# A minibinder against a SixA phosphatase family protein

The target is a SixA phosphatase family protein from Photobacterium.

Target sequence: MKLLYIVRHAKSSWDDPDLDDHDRPLNQRGLDNAADMAKRFSAWQALPQRILSSTAERAFQTAQFFEQALHPHPTELATTVGLYTDNAHEVVEIIQSVADEVDRLMVVCHNPAINELVARLGLKTENVPTCGVIVFAVHTQQWQAFGPENSQLLFFDYPKRLQ

Starting binder sequence: MKVEDLTKDELYILIVLYPMALYYLERYGPEGAEEVLPEDTPVSKLMRQMSKQQIEKFIELYEKAKELYKAMN

Computed backbone of the complex, before any changes:
Amino acid sequence: MKLLYIVRHAKSSWDDPDLDDHDRPLNQRGLDNAADMAKRFSAWQALPQRILSSTAERAFQTAQFFEQALHPHPTELATTVGLYTDNAHEVVEIIQSVADEVDRLMVVCHNPAINELVARLGLKTENVPTCGVIVFAVHTQQWQAFGPENSQLLFFDYPKRLQ
Amino acid sequence: MKVEDLTKDELYILIVLYPMALYYLERYGPEGAEEVLPEDTPVSKLMRQMSKQQIEKFIELYEKAKELYKAMN
């Protein structure tokens, strides 16, 4: 059985209008929420072996908070442009291409791809907030077989869940 | 239902869910723990039952689940 952690990047800044969308960083609220959510996550017993992030600055910064919070547990942080997408099918293809020795995978990416993906996997929500974390059990030994039919929702959390 | 009735995969799921459920139990009480357990599965039912008892019972559930899981490996 594998674990999949899907993260929507934390809240980004619009303060610099000259930046391309790809290069927009986190704003202060995004930084605070990423630190808080990463701290909650670091208390978990089953931590990711790999974090795969969109190349977008806001996603990579979010992923770095999670990687830092996992220390000293060994975790590989990498980026791919393939996760810088609005298309849920492209996110699925990236997950399905992950090496099978990875049993616990975190992906950090964007809406609307996340909203569509998690809905297919069984999460009943209208929107995943920024820095939302969704966890699925994937009943397979091969990421290539990952899909709705073998995915079980375990947990959904976000910065202000009970506020 | 008893924790001994869980499958190996269900025990692993309990172990994964426990720290998050404990975080909400300590902060918001049994109601908070119930709200973060979104499925009606054997694991979520057992955790909901134990979250309504003394916190020591919720900790005992987790320690027992880890012991049983280790014995199946």

All structures and binding effects described here are computed predictions, and none is an experimental measurement.

## Helix 2 and the loop that follows it

The binder bearing Glu35 to Trp, Pro38 to Ile and Thr41 to Gln is predicted to stick to the target less well than the running best, at this point the starting design. In helix 2, Trp35 lies against the target's Asp157, Arg161 and Leu162, but lacks the backbone hydrogen bond that Glu35 makes to Arg161. In the following loop, Ile38 adds contact with the target's Leu154, and Gln41 hydrogen-bonds to its Gln152 and Leu153 backbone. The lost bond may outweigh these gains.

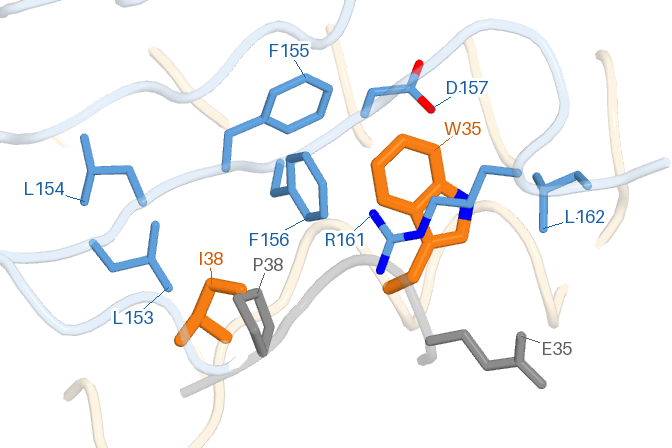
Glu35 to Trp and Pro38 to Ile beside target Leu153, Leu154, Arg161 and Leu162, with old side chains gray, new ones orange and target residues blue. In every panel, a dashed line is a polar contact in that particular model; the text counts only contacts that most of the models share.

## Helix 1 and the target's Arg40 to Gln45 stretch

In the variant with Pro19 to Ile and Glu39 to Gly, predicted recognition of the target is far poorer. Pro19, in helix 1, normally rests against the target's Trp44 and Gln45, while the binder's loop residue Glu39 has no lasting contact. The variant cannot be placed reliably on the target. Proline constrains a backbone and glycine loosens it, so either edit could disturb the binder's shape.

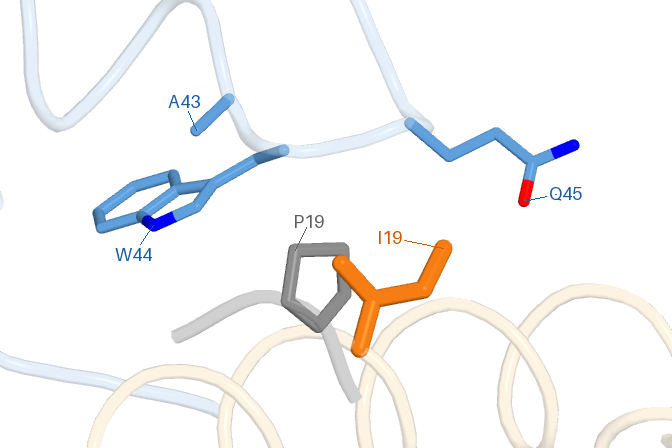
Pro19 to Ile, with target Ala43, Trp44 and Gln45.

The variant combining Met20 to Leu and Tyr23 to Trp shows reduced binding in the prediction. Both helix 1 positions keep their partners: Leu20 meets the target's Trp44 and Phe155, and Trp23 meets its Arg40. The contacts therefore do not explain the loss, although flexible methionine may fit against aromatic rings better than branched leucine does.

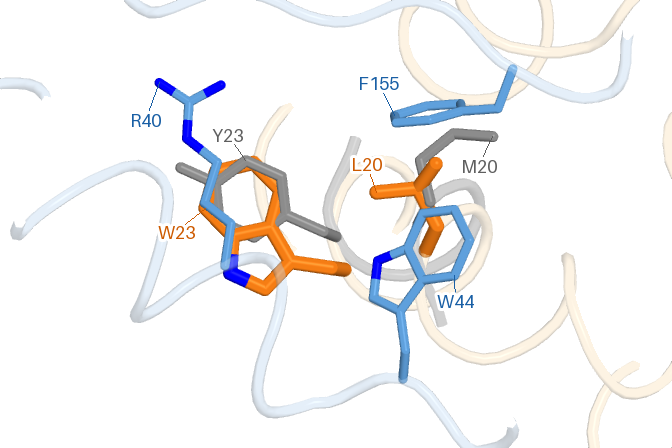
Met20 to Leu and Tyr23 to Trp, with target Arg40, Trp44 and Phe155.

Here Ile15 to His, Pro19 to Trp and Glu35 to Ile are examined. Modelled binding is greatly diminished by them. His15 and Trp19 still touch the target's Gln45, but position 19 loses Trp44. Ile35 trades the target's Arg161 and Leu162 for Phe155, giving up the backbone hydrogen bond. The binder's Arg27 also comes close to the target's Lys39, a pairing of like charges. The disruption is too widespread to assign to one edit.

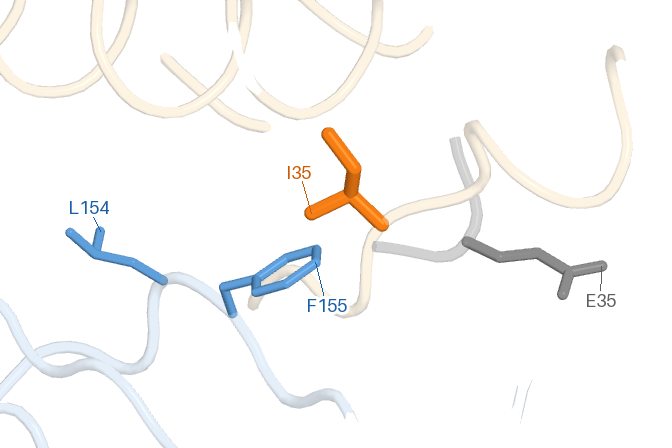
Glu35 to Ile near target Leu154 and Phe155, with the old binder laid onto the new pose.

With Tyr23 to His and Arg27 to Phe, the binder is expected to hold the target far less well than the running best. Tyr23 lies along the target's Arg40, whereas the smaller His23 touches Ala43 instead. Position 27, further along helix 1, has no persistent contact with either side chain. Histidine may cover this patch poorly, but an indirect effect of Phe27 is also possible.

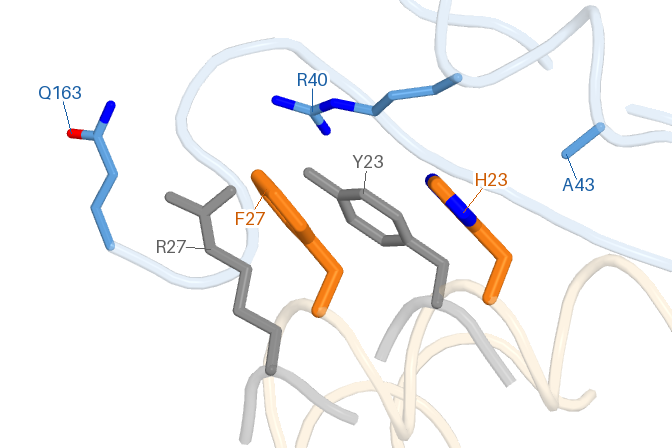
Tyr23 to His and Arg27 to Phe, with target Arg40, Ala43 and Gln163.

In the variant carrying Asp9 to Gly, Ile15 to Trp and Pro19 to Gly, computed recognition is much poorer. The original residues touch the target's Met1, Gln45 and Trp44, but no trustworthy arrangement emerges for the variant. Glycines tend to destabilize a helix, and these fall in the one that supplies most of the interface.

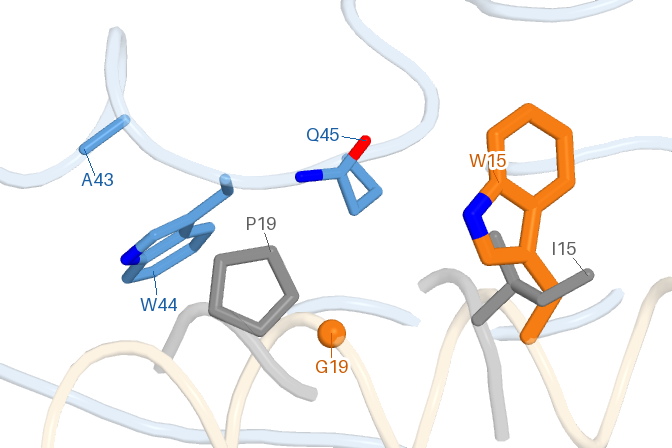
Pro19 to Gly and Ile15 to Trp, with target Ala43, Trp44 and Gln45.

## Tyr24 and the target's Asp157

The variant with Asp9 to Ile, Tyr24 to Lys and Gly32 to Glu shows sharply reduced predicted binding. In the running best, Tyr24 hydrogen-bonds to the target's Arg40 and Asp157 and lies against its Arg161 and Leu162. Lysine could in principle pair with Asp157, but it has no ring and brings positive charge near the arginines. Glu32 also adds bulk where glycine grazes the target's Leu162. The variant's placement is uncertain, so these explanations are tentative.

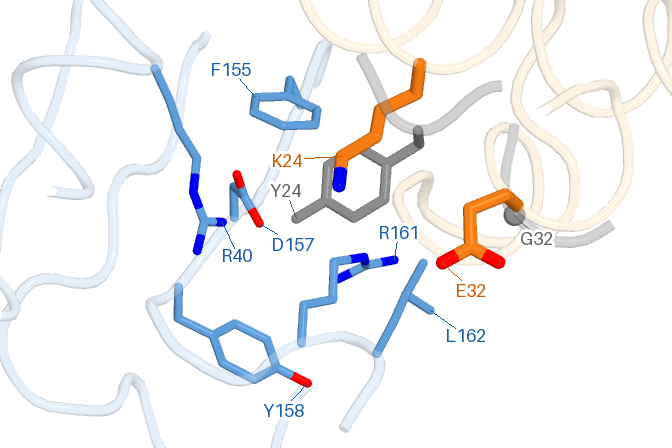
Tyr24 to Lys and Gly32 to Glu near target Arg40, Asp157, Arg161 and Leu162, with the variant laid onto the earlier design's pose.

Next come Ile13 to Leu, Pro19 to Leu and Tyr24 to Phe. Predicted binding is greatly diminished by them, and again no dependable complex forms. Ile13 normally touches the target's Met1 and Leu154, and leucine changes its shape only modestly. Phe24 keeps the ring but lacks the hydroxyl needed for tyrosine's hydrogen bonds. Pro19 is replaced too, so the hydroxyl cannot take all the blame.

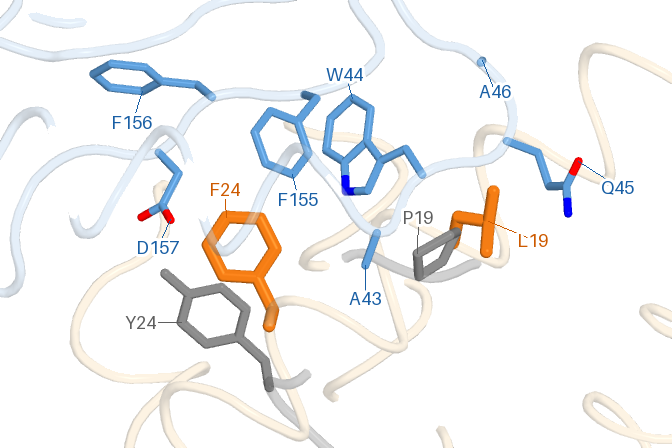
Tyr24 to Phe and Pro19 to Leu, with target Trp44, Gln45, Phe155 and Asp157.

## Helix 1, from the target's Met1 to its Leu162

The binder bearing Tyr12 to Glu, Ala21 to Gln and Ser51 to Met is predicted to stick far better than the running best. Tyr12 touches the target's Met1 and Leu3, while Glu12 keeps only Met1. Neither position 21 nor position 51, in helix 3, makes lasting contact. Elsewhere, the binder's Asp9 moves from the target's Met1 to His139, Tyr24 gains packing against Arg40, and Glu35 gains it against Arg161, while the binder's Tyr62 loses its hydrogen bond to the target's Gln45. The binder may be settling into a better seat, though the contacts do not reveal which edit is responsible. All three edits are carried forward in the new running best.

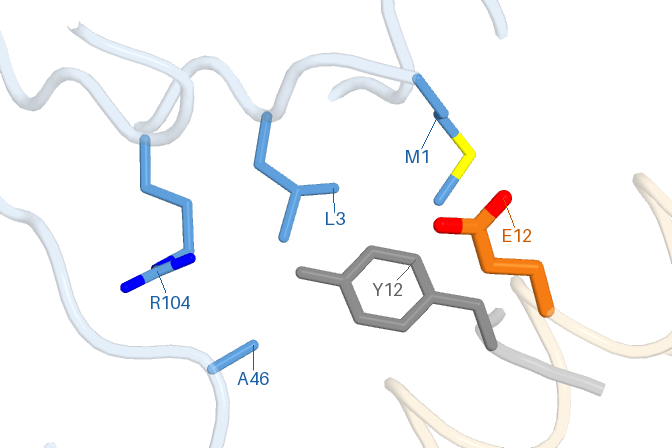
Tyr12 to Glu, with target Met1, Leu3, Ala46 and Arg104.

In the variant with Met20 to Phe and Tyr24 to Leu, modelled recognition is far poorer. Phe20 retains the target's Trp44 and Phe155 and adds Ala43. Leu24, however, only brushes the target's Arg161 and Leu162, abandoning tyrosine's contacts with Arg40 and Phe155 and its hydrogen bond to Asp157. The binder's Glu35 also loses its backbone bond. Leucine seems too short and too nonpolar for this site.

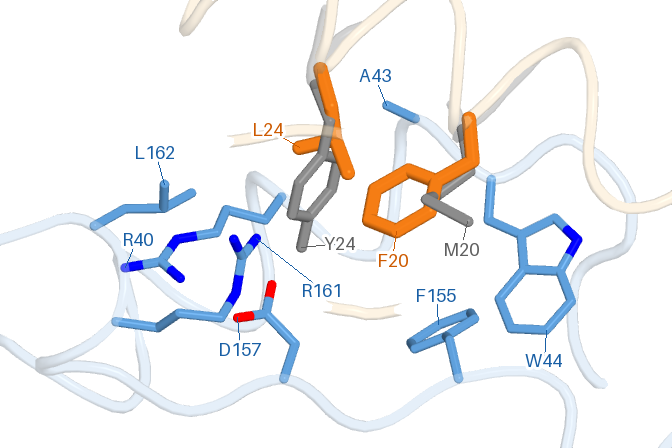
Met20 to Phe and Tyr24 to Leu, with target Arg40, Trp44, Phe155 and Asp157.

The variant pairing Tyr24 to Ile with Glu35 to Pro shows much weaker predicted binding. Ile24 makes only glancing contacts and cannot hydrogen-bond to the target's Asp157. Pro35 falls out of contact, losing both the backbone bond and the salt bridge that Glu35 now makes with the target's Arg161. The neighbouring binder residue Val36 loses contacts too, suggesting that this whole corner loosens.

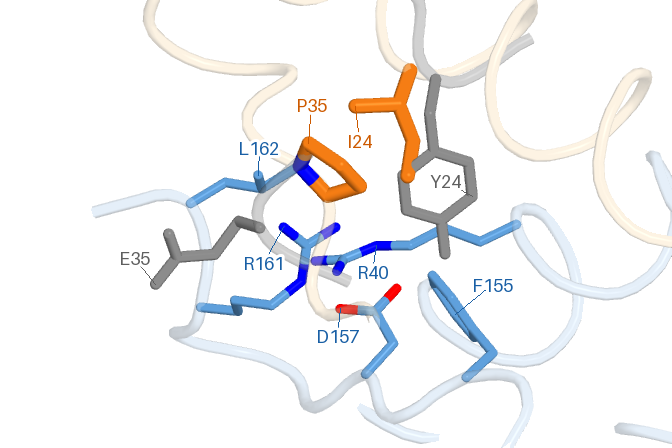
Tyr24 to Ile and Glu35 to Pro, with target Phe155, Asp157, Arg161 and Leu162.

Here Glu12 to Gln, Ile13 to Tyr and Tyr23 to Met are examined. Computed binding is greatly diminished by them. Gln12 still touches the target's Met1, and Met23 reaches its Arg40 and Ala43. Tyr13 keeps isoleucine's partners, the target's Met1, Ala137 and Leu154, and adds Gln152 and a hydrogen bond to His139. Yet the binder's Glu35 loses its salt bridge, and Val36 leaves the target's Leu162. Extra bulk at one end of an interface may unseat the other.

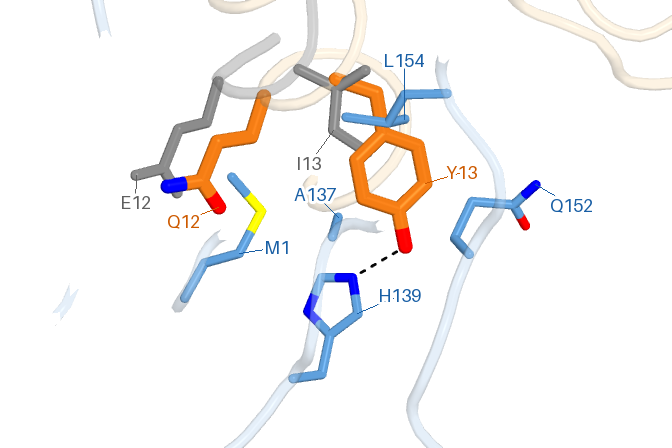
Ile13 to Tyr and Glu12 to Gln, with target Met1, Ala137, His139 and Leu154.

## The binder's face against the target's Trp44 and Phe155

Given Met20 to Tyr and Tyr28 to Gln, the binder is expected to stick far less well than the running best. Tyr20 extends to the target's Asp157 and hydrogen-bonds to its Phe156 backbone. Gln28, in helix 1, loses tyrosine's hydrogen bond to the target's Arg40 and scarcely reaches Leu162. The binder shifts, and its Val16 and Leu17 leave the target's Trp44. A large ring at position 20 may push the helix out of place.

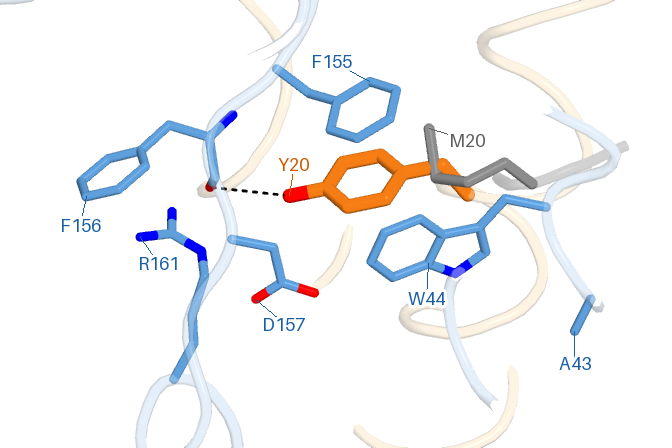
Met20 to Tyr, with target Trp44, Phe155, Phe156 and Asp157.

In the variant with Glu12 to Tyr, Val16 to Leu and Tyr24 to Phe, predicted recognition is much poorer. The restored Tyr12 touches the target's Met1, as glutamate does, and Leu16 exchanges the target's Trp44 for Gln45. Phe24 keeps the target's Phe155 and Leu162 but loses Arg40 and Asp157, hydrogen bond included. This again suggests that the hydroxyl matters, although the edit is not isolated.

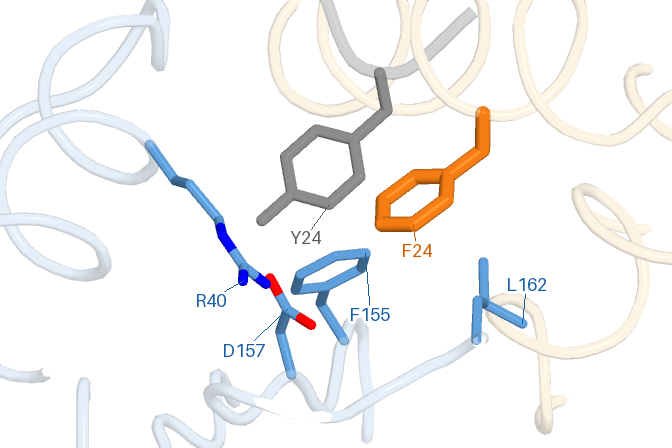
Tyr24 to Phe, with target Arg40, Phe155, Asp157 and Leu162.

The variant combining Met20 to Tyr, Tyr23 to Thr and Pro38 to Phe shows greatly reduced binding in the model. Tyr20 meets the target's Phe155 and Asp157 but leaves Trp44. The short Thr23 loses the target's Ala43, and Phe38 swaps its Leu154 for Phe155. The binder's unedited Tyr24 loses packing against the target's Arg40 and Asp157, perhaps because the new rings crowd the strand.

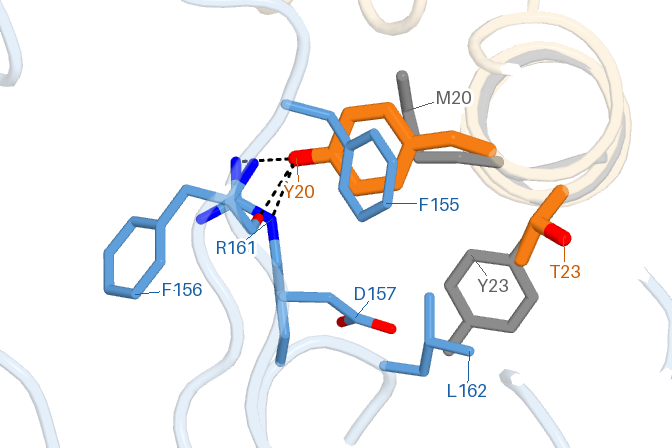
Met20 to Tyr and Tyr23 to Thr near target Phe155, Asp157 and Leu162, with the old binder laid onto the new pose.

## Along the target's Leu153 to Leu162 stretch

Next are Glu35 to Lys and Met50 to Ala. Predicted binding is enhanced by them. Lys35 keeps the backbone hydrogen bond to the target's Arg161 and the contact with Leu162, but gives up the salt bridge, which therefore appears dispensable. Position 50, in helix 3, stays clear of the target. The contacts do not explain the gain, and either edit could be its source. Both are carried forward in the new running best.

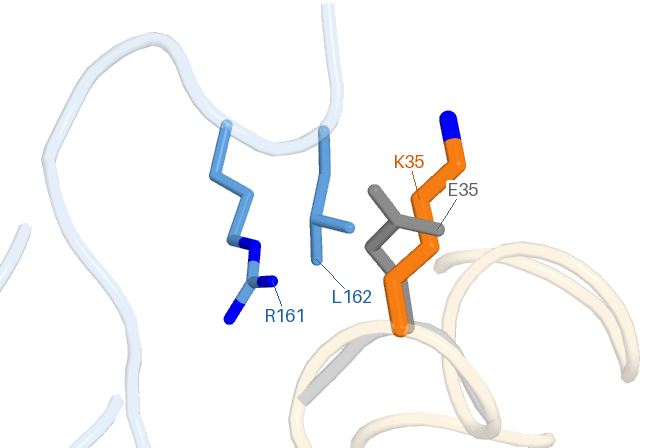
Glu35 to Lys, with target Arg161 and Leu162.

The binder bearing Pro38 to Ala and Glu39 to Pro is predicted to stick about as well as the running best. Ala38 keeps the target's Leu153 and Leu154 and adds a backbone-to-backbone hydrogen bond with Leu154; unlike proline, alanine has an amide hydrogen to offer. Pro39 makes no lasting contact. The new bond brings no clear net benefit, and neither edit is kept.

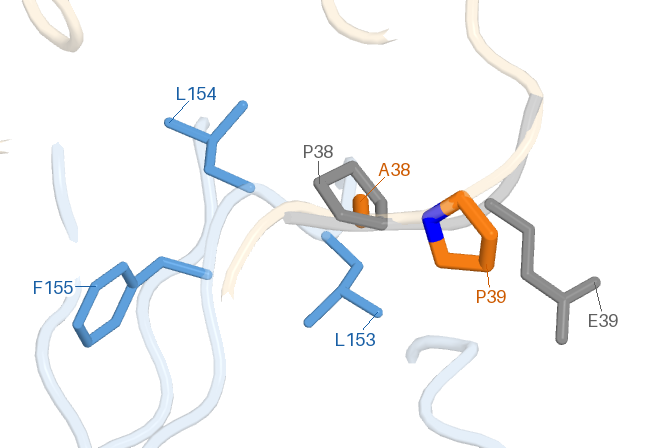
Pro38 to Ala and Glu39 to Pro, with target Leu153, Leu154 and Phe155.

In the variant with Met20 to Gly and Pro38 to Ala, computed recognition is far poorer. Ala38 behaves as before. Gly20 forms a backbone hydrogen bond with the target's Trp44 but has no side chain to fill the space against Trp44 and Phe155. The binder's Tyr28 also loses its bond to the target's Arg40. Because Ala38 is tolerated alongside Pro39, removing methionine is the likelier cause.

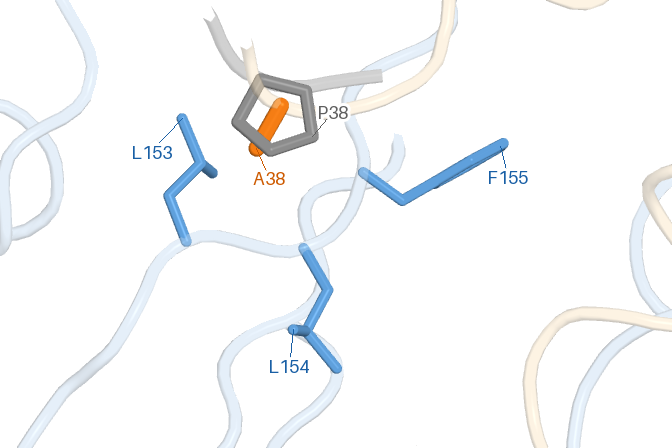
Pro38 to Ala, with target Leu153, Leu154 and Phe155.

The variant with Asp9 to Asn and Leu17 to Lys shows reduced predicted binding. Asn9 only skims the target's His139. Lys17, in helix 1, keeps the target's Trp44 and hydrogen-bonds to its Leu154 backbone. However, the binder's Val36 loses its backbone pairing with the target's Phe156, and Tyr28 loses its bond to Arg40. Placing a charge among nonpolar residues may cost more than the new bond returns.

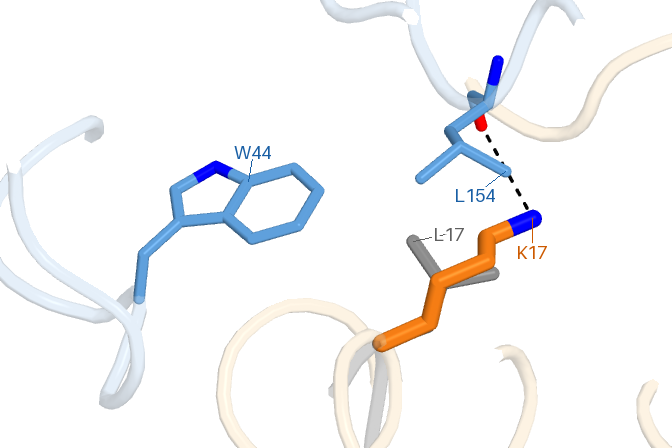
Leu17 to Lys, with target Trp44 and Leu154.

## The interface as a whole

The best design overall carries Tyr12 to Glu, Ala21 to Gln, Glu35 to Lys, Met50 to Ala and Ser51 to Met. It is predicted to bind far better than the starting design, with a confidently modelled interface.

Final binder sequence: MKVEDLTKDELEILIVLYPMQLYYLERYGPEGAEKVLPEDTPVSKLMRQAMKQQIEKFIELYEKAKELYKAMN

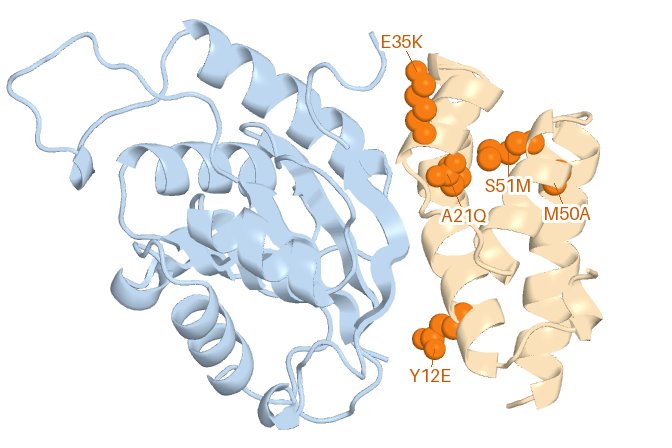
The whole final complex, with the target pale blue, the binder pale orange and side chains that differ from the start as orange spheres.

Because the edits come in groups, the preferences at single positions are inferences. The predictions favor a helix with moderately sized nonpolar side chains, Ile13, Val16, Leu17 and Met20, laid over the target's Trp44, Leu154 and Phe155, with Pro19 beside its Gln45. They favor tyrosines at binder positions 23, 24 and 28 around the target's Arg40, above all Tyr24, whose ring covers the target's Phe155 and Leu162 while its hydroxyl bonds to Asp157.

At binder positions 35 and 36, they favor preserving backbone hydrogen bonds to the target's Arg161 and Phe156, with a long, flexible polar side chain at 35. Position 38 suits a small residue, proline or alanine, against the target's Leu153 and Leu154. Glutamate at position 12 belongs to the favored combination, as do changes at positions that make no direct contact.

The predictions disfavor replacing Pro19 or Tyr24, putting rings at position 13 or 20, introducing glycine or a buried charge on the binding face of helix 1, and adding new contacts at the expense of those already holding the binder in place.